The target is a ParE toxin from Rubritalea, the toxic partner in a type II toxin-antitoxin system, parDE. The site considered here combines a helical surface with a few neighbouring strand residues, and the binder was a 117-residue nanobody.

The target sequence was: MADYKLSLLAEEDLISIYAYTYETWGIEQLDTYKGYLTKALEEITADPFGIGSKSRDDLAEGCRTYRVQHHYYVYRVKNSTVETARVLHEYMDFHLQTKESYFPI

The starting nanobody was: QVQLQESGGGLVQAGGSLRLSCAASGSISSIFGVGWYRQAPGKQRELVAVILGSVTVQADSVKGRFTISRDNAKNTVYLQMDSLRPEDTAVYYCNAAKDALFSLNYWGQGTQVTVSS

Co-folded model of the target and the binder:
């Protein structure tokens, strides 16, 4: 199974998702959505190129996306590590929100 | 590794106050989330309050009464509990989550808070 890293931006994305979910739907939905996000990353690390993963080399070399509910993990695999650059809402402009420099080192 | 130790629990009358402390051994500067959970007898552990970066999340039942704070220089997290009610009676656990996915968590041993009517 591959390891993973979250960029600082990806952690800020997750904080924003958690805050919005909590403020809009309450703590029970926050716990549920956190579970979806955690499970999705586990699926990515187990099979980073498997079902559900889509190539998005248009965003950055080696970039892939994986949908979880209303969000997408934006990641790549480097040195057997899943490097997550962003966690973006489905309505966001992924080209504006993704740069090569956003991936964790 | 990080070890967490709670203190400040005890017996207090309804309407009273307690301040819980959670001291960490080792650096928590890279820890994403720190907070407090509680578990009453026969009930599931529930979130009380947690700091996620710059954002605070609290259970509705404690809003306006409990305040969570963090002193990174002292590696300590505090829970100020005011206007205590008998239903706040529980074992309170400190928690530290390594990252935003809560994939690695550190837990304290717990401290008992008992609120008498």
């Amino acid at each position: 199974m591959a390891d993973y890293k979250l960029s600082l931006l990806a952690e800020e994305d997750l904080i924003s998702i958690y805050a919005y979910t909590y403020e809009t739907w309450g703590i029970e939905q926050l716990d549920t959505y956190k579970g979806y996000l955690t499970k999705a990353l586990e699926e990515i690390t187990a099979d980073p190129f498997g079902i559900g993963s889509k190539s998005r080399d248009d965003l950055a070399e080696g970039c892939r996306t994986y949908r979880v509910q209303h969000h997408y993990y934006v990641y790549r695999v480097k040195n057997s590590t899943v490097e997550t650059a962003r966690v973006l809402h489905e309505y966001m402009d992924f080209h504006l929100q993704t740069k090569e420099s956003y991936f964790p080192i | 590794q990080v070890q967490l130790q709670e203190s400040g629990g005890g017996l207090v009358q309804a309407g009273g106050s307690l301040r819980l402390s959670c001291a960490a051994s080792g650096s928590i500067s890279s820890i994403f989330g720190v907070g407090w959970y509680r578990q009453a007898p026969g009930k599931q552990r529930e979130l009380v309050a947690v700091i996620l970066g710059s954002v605070t999340v609290q259970a509705d039942s404690v809003k306006g009464r409990f305040t969570i704070s963090r002193d990174n220089a002292k590696n300590t997290v505090y829970l100020q509990m005011d206007s205590l009610r008998p239903e706040d009676t529980a074992v309170y656990y400190c928690n530290a989550a390594k990252d935003a996915l809560f994939s690695l968590n550190y837990w304290g041993q717990g401290t008992q808070v008992t609120v008498s009517s």

Residues are numbered sequentially along each chain, not by an antibody scheme. All structures and binding outcomes here are computational predictions, and none was measured. Each variant was built on the best design so far, the incumbent, and compared with it.

The first variant, Q58Y+S103T, changed CDR2 and CDR3 of a nanobody that had no reliable pose and hence no contacts to read. It was predicted to be a stronger binder and became the incumbent. Binder Tyr58 made a backbone hydrogen bond with target Tyr22, while binder Thr103 lay against target Tyr4 and hydrogen-bonded to it. Anchoring both loops may have settled the pose, though neither mutation can be credited alone.

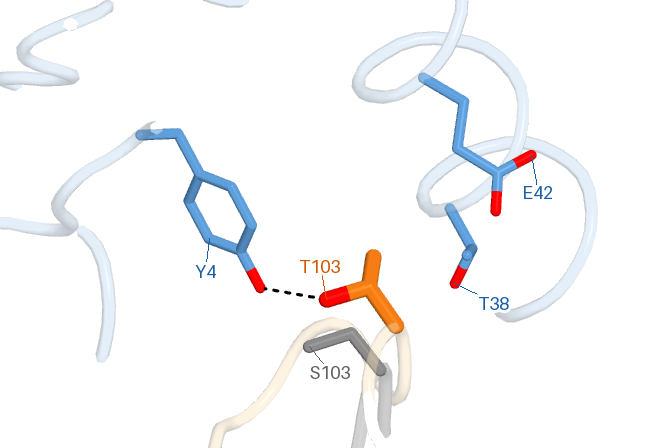
S103T is shown with target Tyr4, Thr38 and Glu42, with the old side chain gray, the new one orange and target residues blue, as in all close-ups. Throughout, dashed lines are the polar contacts of just the one model drawn; only those that persist from model to model count as bonds in the text.

V57Y replaced a CDR2 valine that touched target Tyr22, Ile27 and Leu30. Following this mutation, predicted binding was enhanced, and it was kept. Tyr57 rested against target Ala19, Tyr22 and Leu30, and the binder's framework Tyr37 gained hydrogen bonds to target Asp31 and Lys34. The broad ring probably covered this largely nonpolar patch better than valine could.

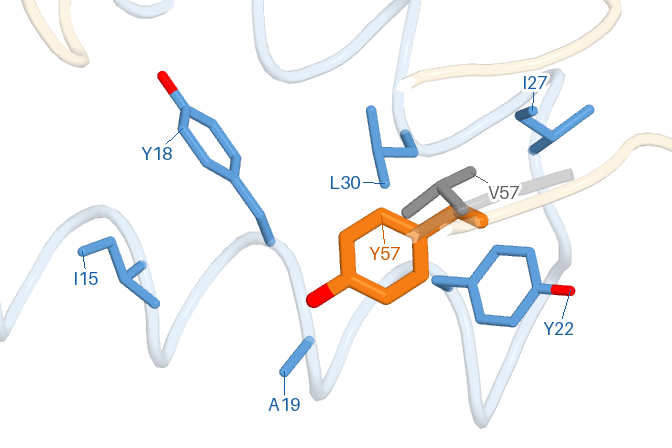
V57Y is shown with target Ala19, Tyr22, Ile27 and Leu30.

D99G removed a CDR3 aspartate that hydrogen-bonded to target Tyr4 and touched target Leu6. This variant was modelled as a far weaker binder than the incumbent and was dropped. No reliable pose remained. In this particular background, the loop may have depended on the aspartate's contacts or been unable to accommodate glycine's flexibility.

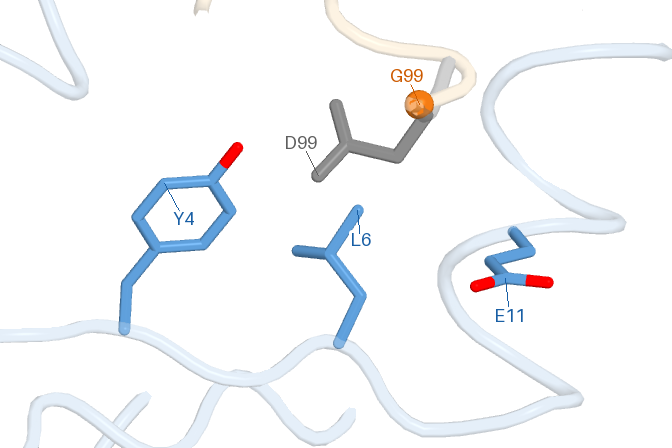
D99G is shown with target Tyr4, Leu6 and Glu11.

Y57S took away the ring lying over target Ala19, Tyr22 and Leu30. In this binder, the mutation reduced predicted binding and was discarded. Ser57 touched target Tyr22 and Ile27, and binder Tyr37 lost its bond to target Lys34. Although binder Val55 now met target Ala19, a small polar side chain apparently left too much of the patch uncovered.

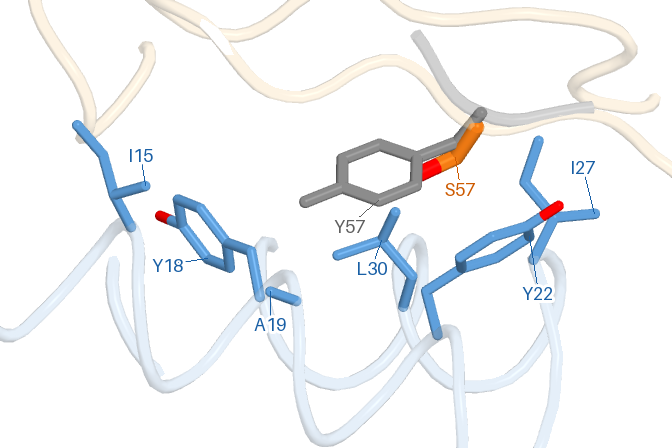
Y57S is shown with target Ala19, Tyr22, Ile27 and Leu30.

F32L altered the CDR1 phenylalanine that leaned on target Ile15. As a variant of the incumbent, it was predicted to be a much weaker binder and was rejected. The complex no longer had a well-defined arrangement. Leucine is also hydrophobic, so the ring's size or flat shape probably mattered, either against the target or in supporting the binder's loops.

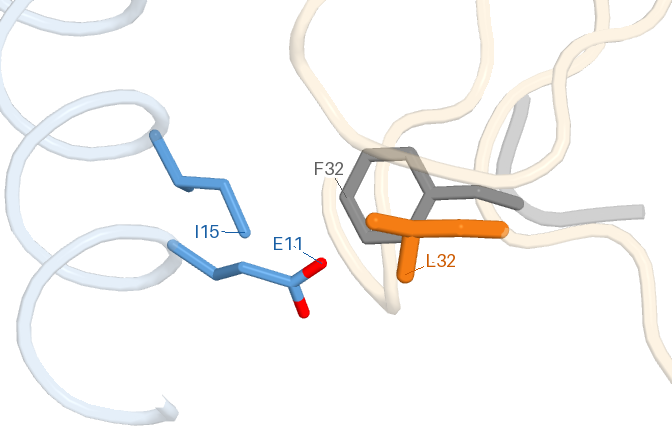
F32L is shown with target Glu11 and Ile15.

N105E changed a CDR3 residue with no consistent target contact. Following this mutation, computed binding improved, and the variant became the incumbent. Glu105 only grazed target Lys34. Attraction between their opposite charges is a plausible reason, but so light a contact cannot establish it.

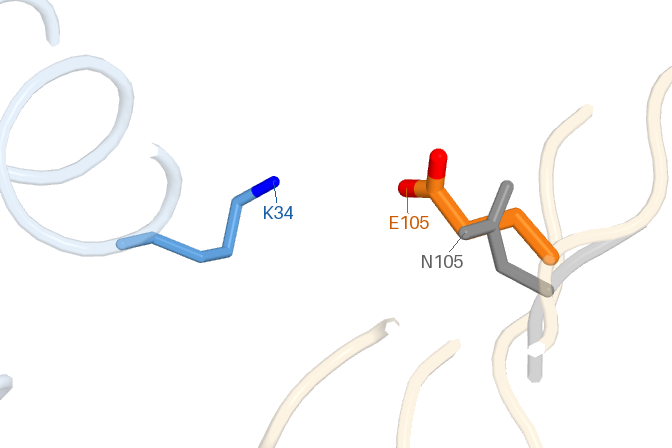
N105E is shown with target Lys34.

L52F enlarged a CDR2 leucine that sat against target Tyr18 and Leu30. The variant was a weaker predicted binder than the incumbent, so leucine stayed. Phe52 touched the same residues, and the contacts therefore do not explain the loss. A rigid ring may simply have fitted the space less well.

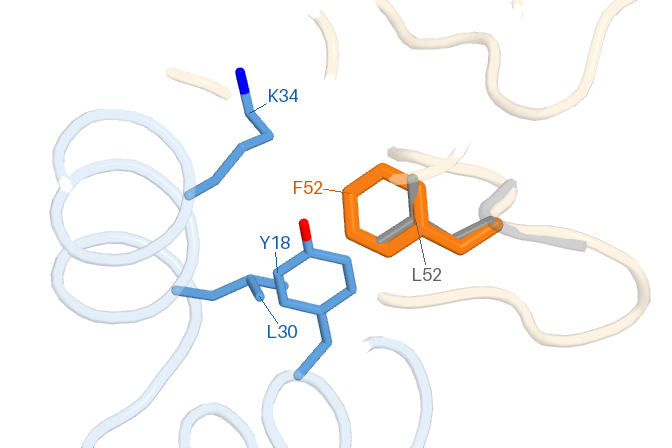
L52F is shown with target Tyr18, Leu30 and Lys34.

D99W returned to the binder aspartate that touched and hydrogen-bonded to target Tyr4. The mutation sharply reduced predicted binding and was dropped. As with glycine, no dependable pose emerged. Since both a tiny and a bulky replacement had this effect, loss of the aspartate from this version of the loop was a likelier cause than crowding alone.

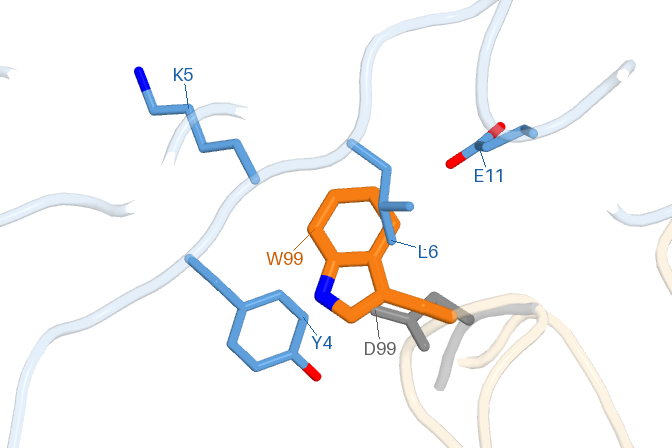
D99W is shown with target Tyr4, Lys5, Leu6 and Glu11.

L52Y+Y58K changed both the leucine against target Tyr18 and Leu30 and the tyrosine with a backbone bond to target Tyr22. This variant was computed to be a far weaker binder and was rejected. The pose shifted: Tyr52 met target Ile15, Lys58 had no lasting contact, and binder Tyr37 lost its hold on target Asp31 and Lys34. Binder Arg45 gained a salt bridge to target Asp31 and binder Leu47 reached target Tyr22, apparently without compensating. A ring at 52 may again have fitted poorly, but the two effects cannot be separated.

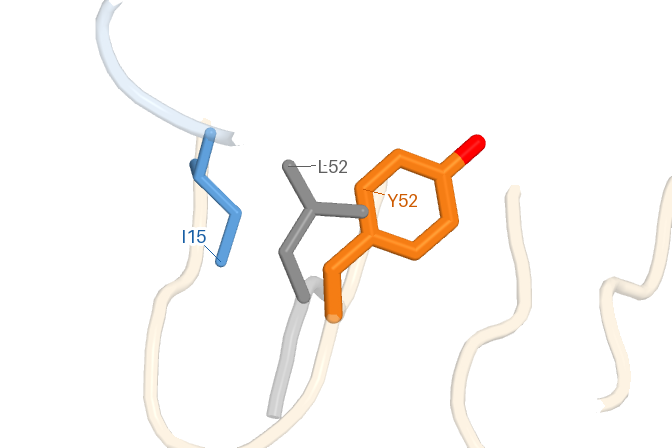
L52Y is shown with target Ile15, the old binder laid onto the new pose.

F32Y added a hydroxyl to the binder ring beside target Ile15. Following this mutation, modelled binding was reduced, and phenylalanine was retained. Tyr32 hydrogen-bonded to target Glu11, but the pose moved and binder Tyr37 again lost target Asp31 and Lys34. The new bond seems to have favored a poorer arrangement, a reminder to judge an added contact by the whole interface.

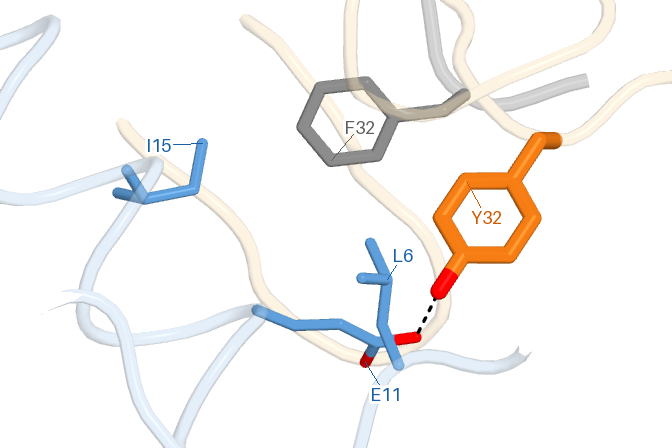
F32Y is shown with target Leu6, Glu11 and Ile15.

L52I swapped the leucine against target Tyr18 and Leu30 for its isomer. The variant was about equal to the incumbent in predicted binding and was not adopted. Ile52 kept both contacts, suggesting that this spot accepted an aliphatic side chain of leucine's size with either branching.

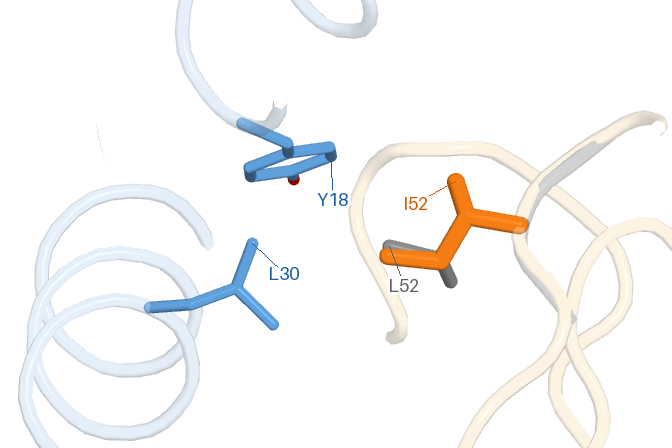
L52I is shown with target Tyr18 and Leu30.

L104N replaced a CDR3 leucine that had no persistent contact with the target. In this binder, it boosted predicted binding and was carried forward. Asn104 made no lasting contact either, so the interface offers no direct explanation. A polar residue may have suited the loop's shape or exposure better.

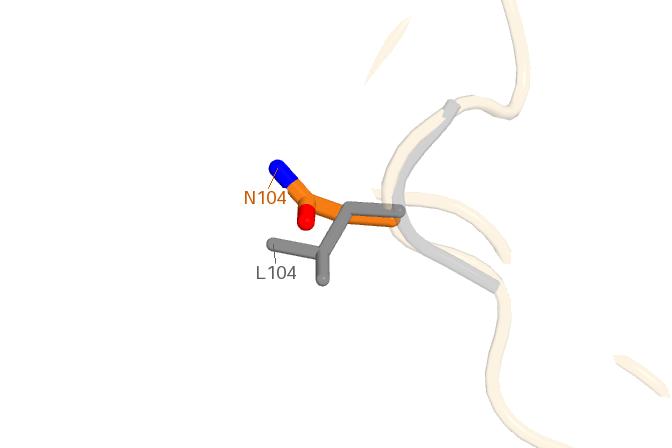
L104N is shown with no target residue close enough to draw.

I31L+D99G combined a change at a CDR1 isoleucine that made no regular target contact with removal of the aspartate touching target Tyr4 and Leu6. The variant was predicted to be a stronger binder and became the incumbent. Neither new residue held a contact, but CDR3 readjusted. The backbone bond to target Thr38 passed from binder Leu101 to Phe102, and binder Thr103 traded target Thr38 for Glu42.

D99G alone had earlier left no reliable pose, so the need for aspartate evidently depended on context. Binder Leu31, or the Asn104 and Glu105 acquired in between, may have allowed the loop to settle differently.

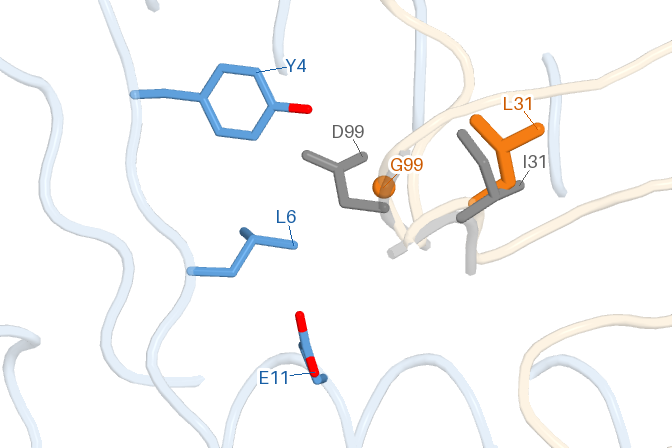
D99G and I31L are shown with target Tyr4, Leu6 and Glu11.

F32Y+Y58L altered the ring against target Ile15 and the residue with a backbone bond to target Tyr22. Following these mutations, predicted binding fell, and both were discarded. Each new residue kept its predecessor's contact, and a few contacts formed elsewhere, but binder Leu52 left target Leu30 and binder Leu101 left target Leu6 and Tyr73. That lost nonpolar packing may explain the result. F32Y had been unfavorable alone, so the effect of Y58L remained unclear.

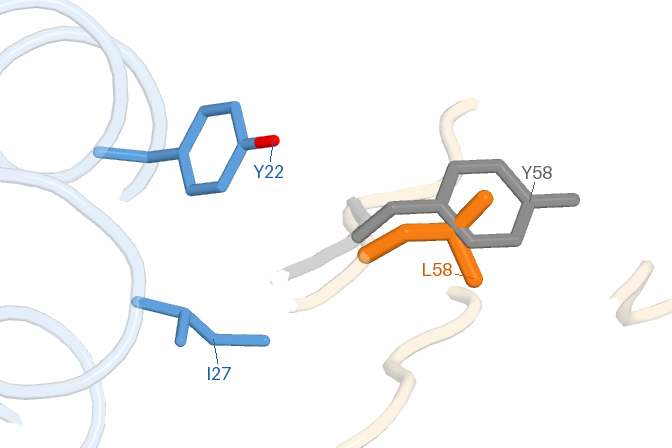
Y58L is shown with target Tyr22 and Ile27.

T103G removed the CDR3 threonine that hydrogen-bonded to target Tyr4 and nestled against it and target Glu42. The variant was a far weaker binder in the prediction and was dropped. Gly103 had no sustained contact. Binder Tyr57 also lost a hydrogen bond it had by then formed to the backbone of target Ala19. Threonine probably served as an anchor, offering a hydroxyl, a small packing surface and a less flexible backbone.

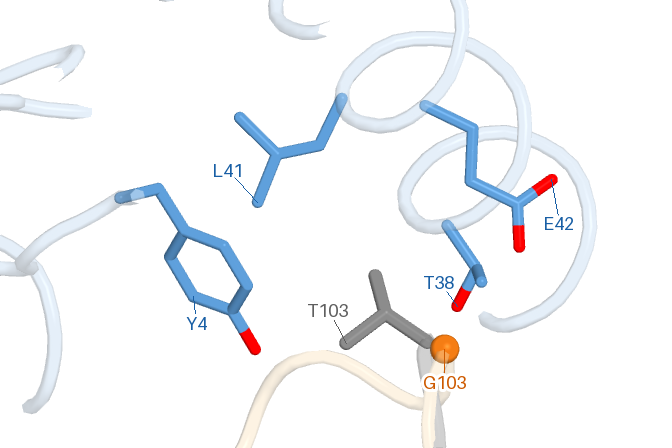
T103G is shown with target Tyr4, Thr38, Leu41 and Glu42.

Y57S+A100L changed the tyrosine covering target Ala19, Tyr22 and Leu30, along with a CDR3 alanine that touched target Leu14 and made a backbone bond with target Tyr18. Together they reduced computed binding, and neither was kept. Leu100 retained the alanine's contacts and added packing with target Glu11, Ile15 and Tyr18, while Ser57 reached only target Tyr22 and Ile27. Binder Phe32 lost target Ile15, and binder Lys63 lost its hydrogen bond to target Tyr22. Y57S had already been unfavorable alone and could account for the loss, leaving A100L unresolved.

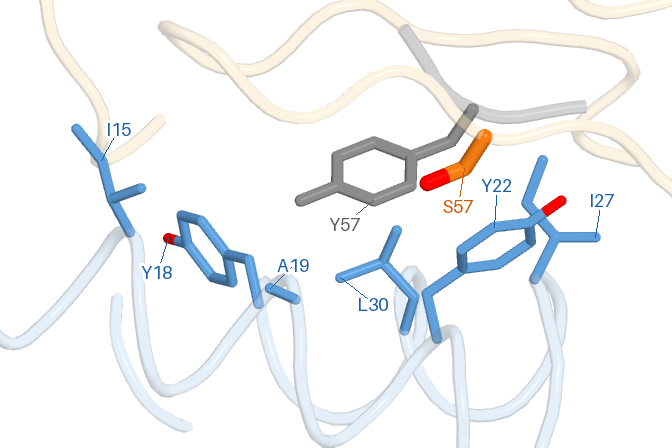
Y57S is shown with target Ala19, Tyr22, Ile27 and Leu30.

Y57F+F102R removed the hydroxyl from the tyrosine bonded to the backbone of target Ala19. It also replaced a CDR3 phenylalanine that lay against target Lys34 and made the backbone bond with target Thr38. The variant was expected to be a weaker binder and was set aside. Phe57 kept the ring's packing and added target Tyr18 but lost the hydrogen bond, while Arg102 gained a salt bridge to target Asp31. Binder Leu52 again parted from target Leu30, and binder Leu101 from target Leu6 and Tyr73. The salt bridge apparently did not repay these losses, though neither mutation was isolated.

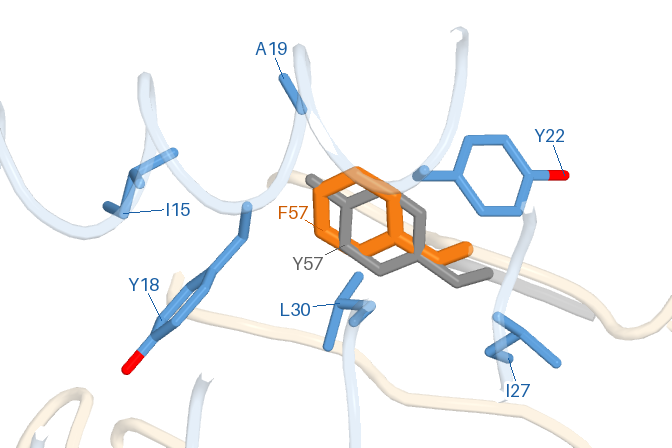
Y57F is shown with target Tyr18, Ala19, Tyr22 and Leu30.

Y57L put an aliphatic side chain in place of the ring spanning target Ala19, Tyr22 and Leu30. Following this mutation, predicted binding was greatly reduced, and tyrosine stayed. Leu57 touched only target Tyr22, while binder Leu47 lost target Asp31 and binder Leu52 lost target Leu30. Taken with valine and serine, this suggested that the patch favored tyrosine's reach, flat shape and perhaps its hydroxyl, and that hydrophobicity alone was not enough.

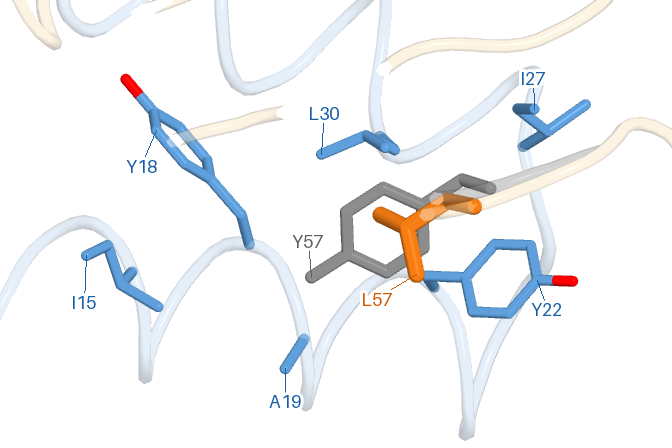
Y57L is shown with target Ala19, Tyr22 and Leu30.

L101S changed a CDR3 leucine lodged among target Leu6, Leu14, Leu37, Leu41 and Tyr73. The variant was modelled as a weaker binder than the incumbent and was rejected. Ser101 hydrogen-bonded to target Tyr4 and took over the backbone bond with target Thr38, but the leucine's packing was gone. Polar bonds were probably a poor exchange for filling a hydrophobic pocket.

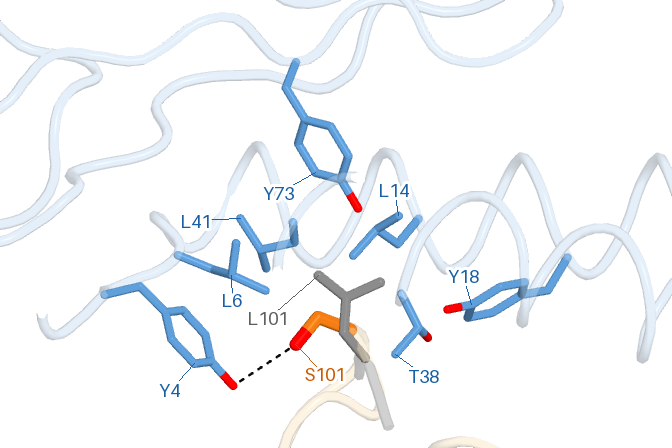
L101S is shown with target Tyr4, Leu6, Leu14, Thr38, Leu41 and Tyr73.

The best design overall therefore carried I31L+V57Y+Q58Y+D99G+S103T+L104N+N105E. It was predicted to bind far better than the starting nanobody, with a confidently modelled interface.

Its sequence was: QVQLQESGGGLVQAGGSLRLSCAASGSISSLFGVGWYRQAPGKQRELVAVILGSVTYYADSVKGRFTISRDNAKNTVYLQMDSLRPEDTAVYYCNAAKGALFTNEYWGQGTQVTVSS

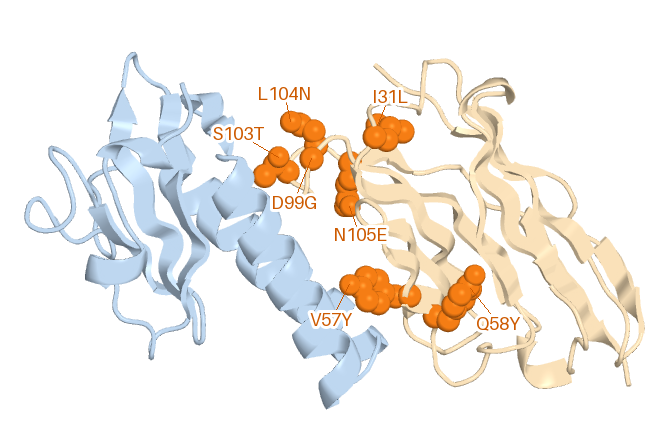
The whole final complex is shown with the target pale blue, the binder pale orange and the side chains that differ from the start as orange spheres.

The predictions favor a binder that covers this target's nonpolar patches with well-fitted side chains. In CDR3, that means leucine at 101 for the pocket formed by target Leu6, Leu14, Leu37, Leu41 and Tyr73, and threonine at 103 for target Tyr4 and Glu42. In CDR2, it means tyrosine at 57 across target Ala19, Tyr22 and Leu30, and leucine or isoleucine at 52 against target Tyr18 and Leu30. In CDR1, phenylalanine at 32 suits target Ile15.

Around these, the modelled interface is supported by backbone bonds from binder Tyr58, Ala100 and Phe102 to target Tyr22, Tyr18 and Thr38, respectively. The binder's framework contributes too, with Tyr37 and Leu47 at target Asp31 and Lys63 at target Tyr22. Asparagine at binder position 104 and glutamate at 105 are favored despite little or no contact, and glycine at 99 was accepted only alongside other mutations.

The predictions argue against smaller side chains at binder position 57, a ring at 52, leucine or tyrosine at 32, serine at 101 and glycine at 103. More generally, they disfavor gaining a hydrogen bond or salt bridge at the expense of the pose or its hydrophobic packing.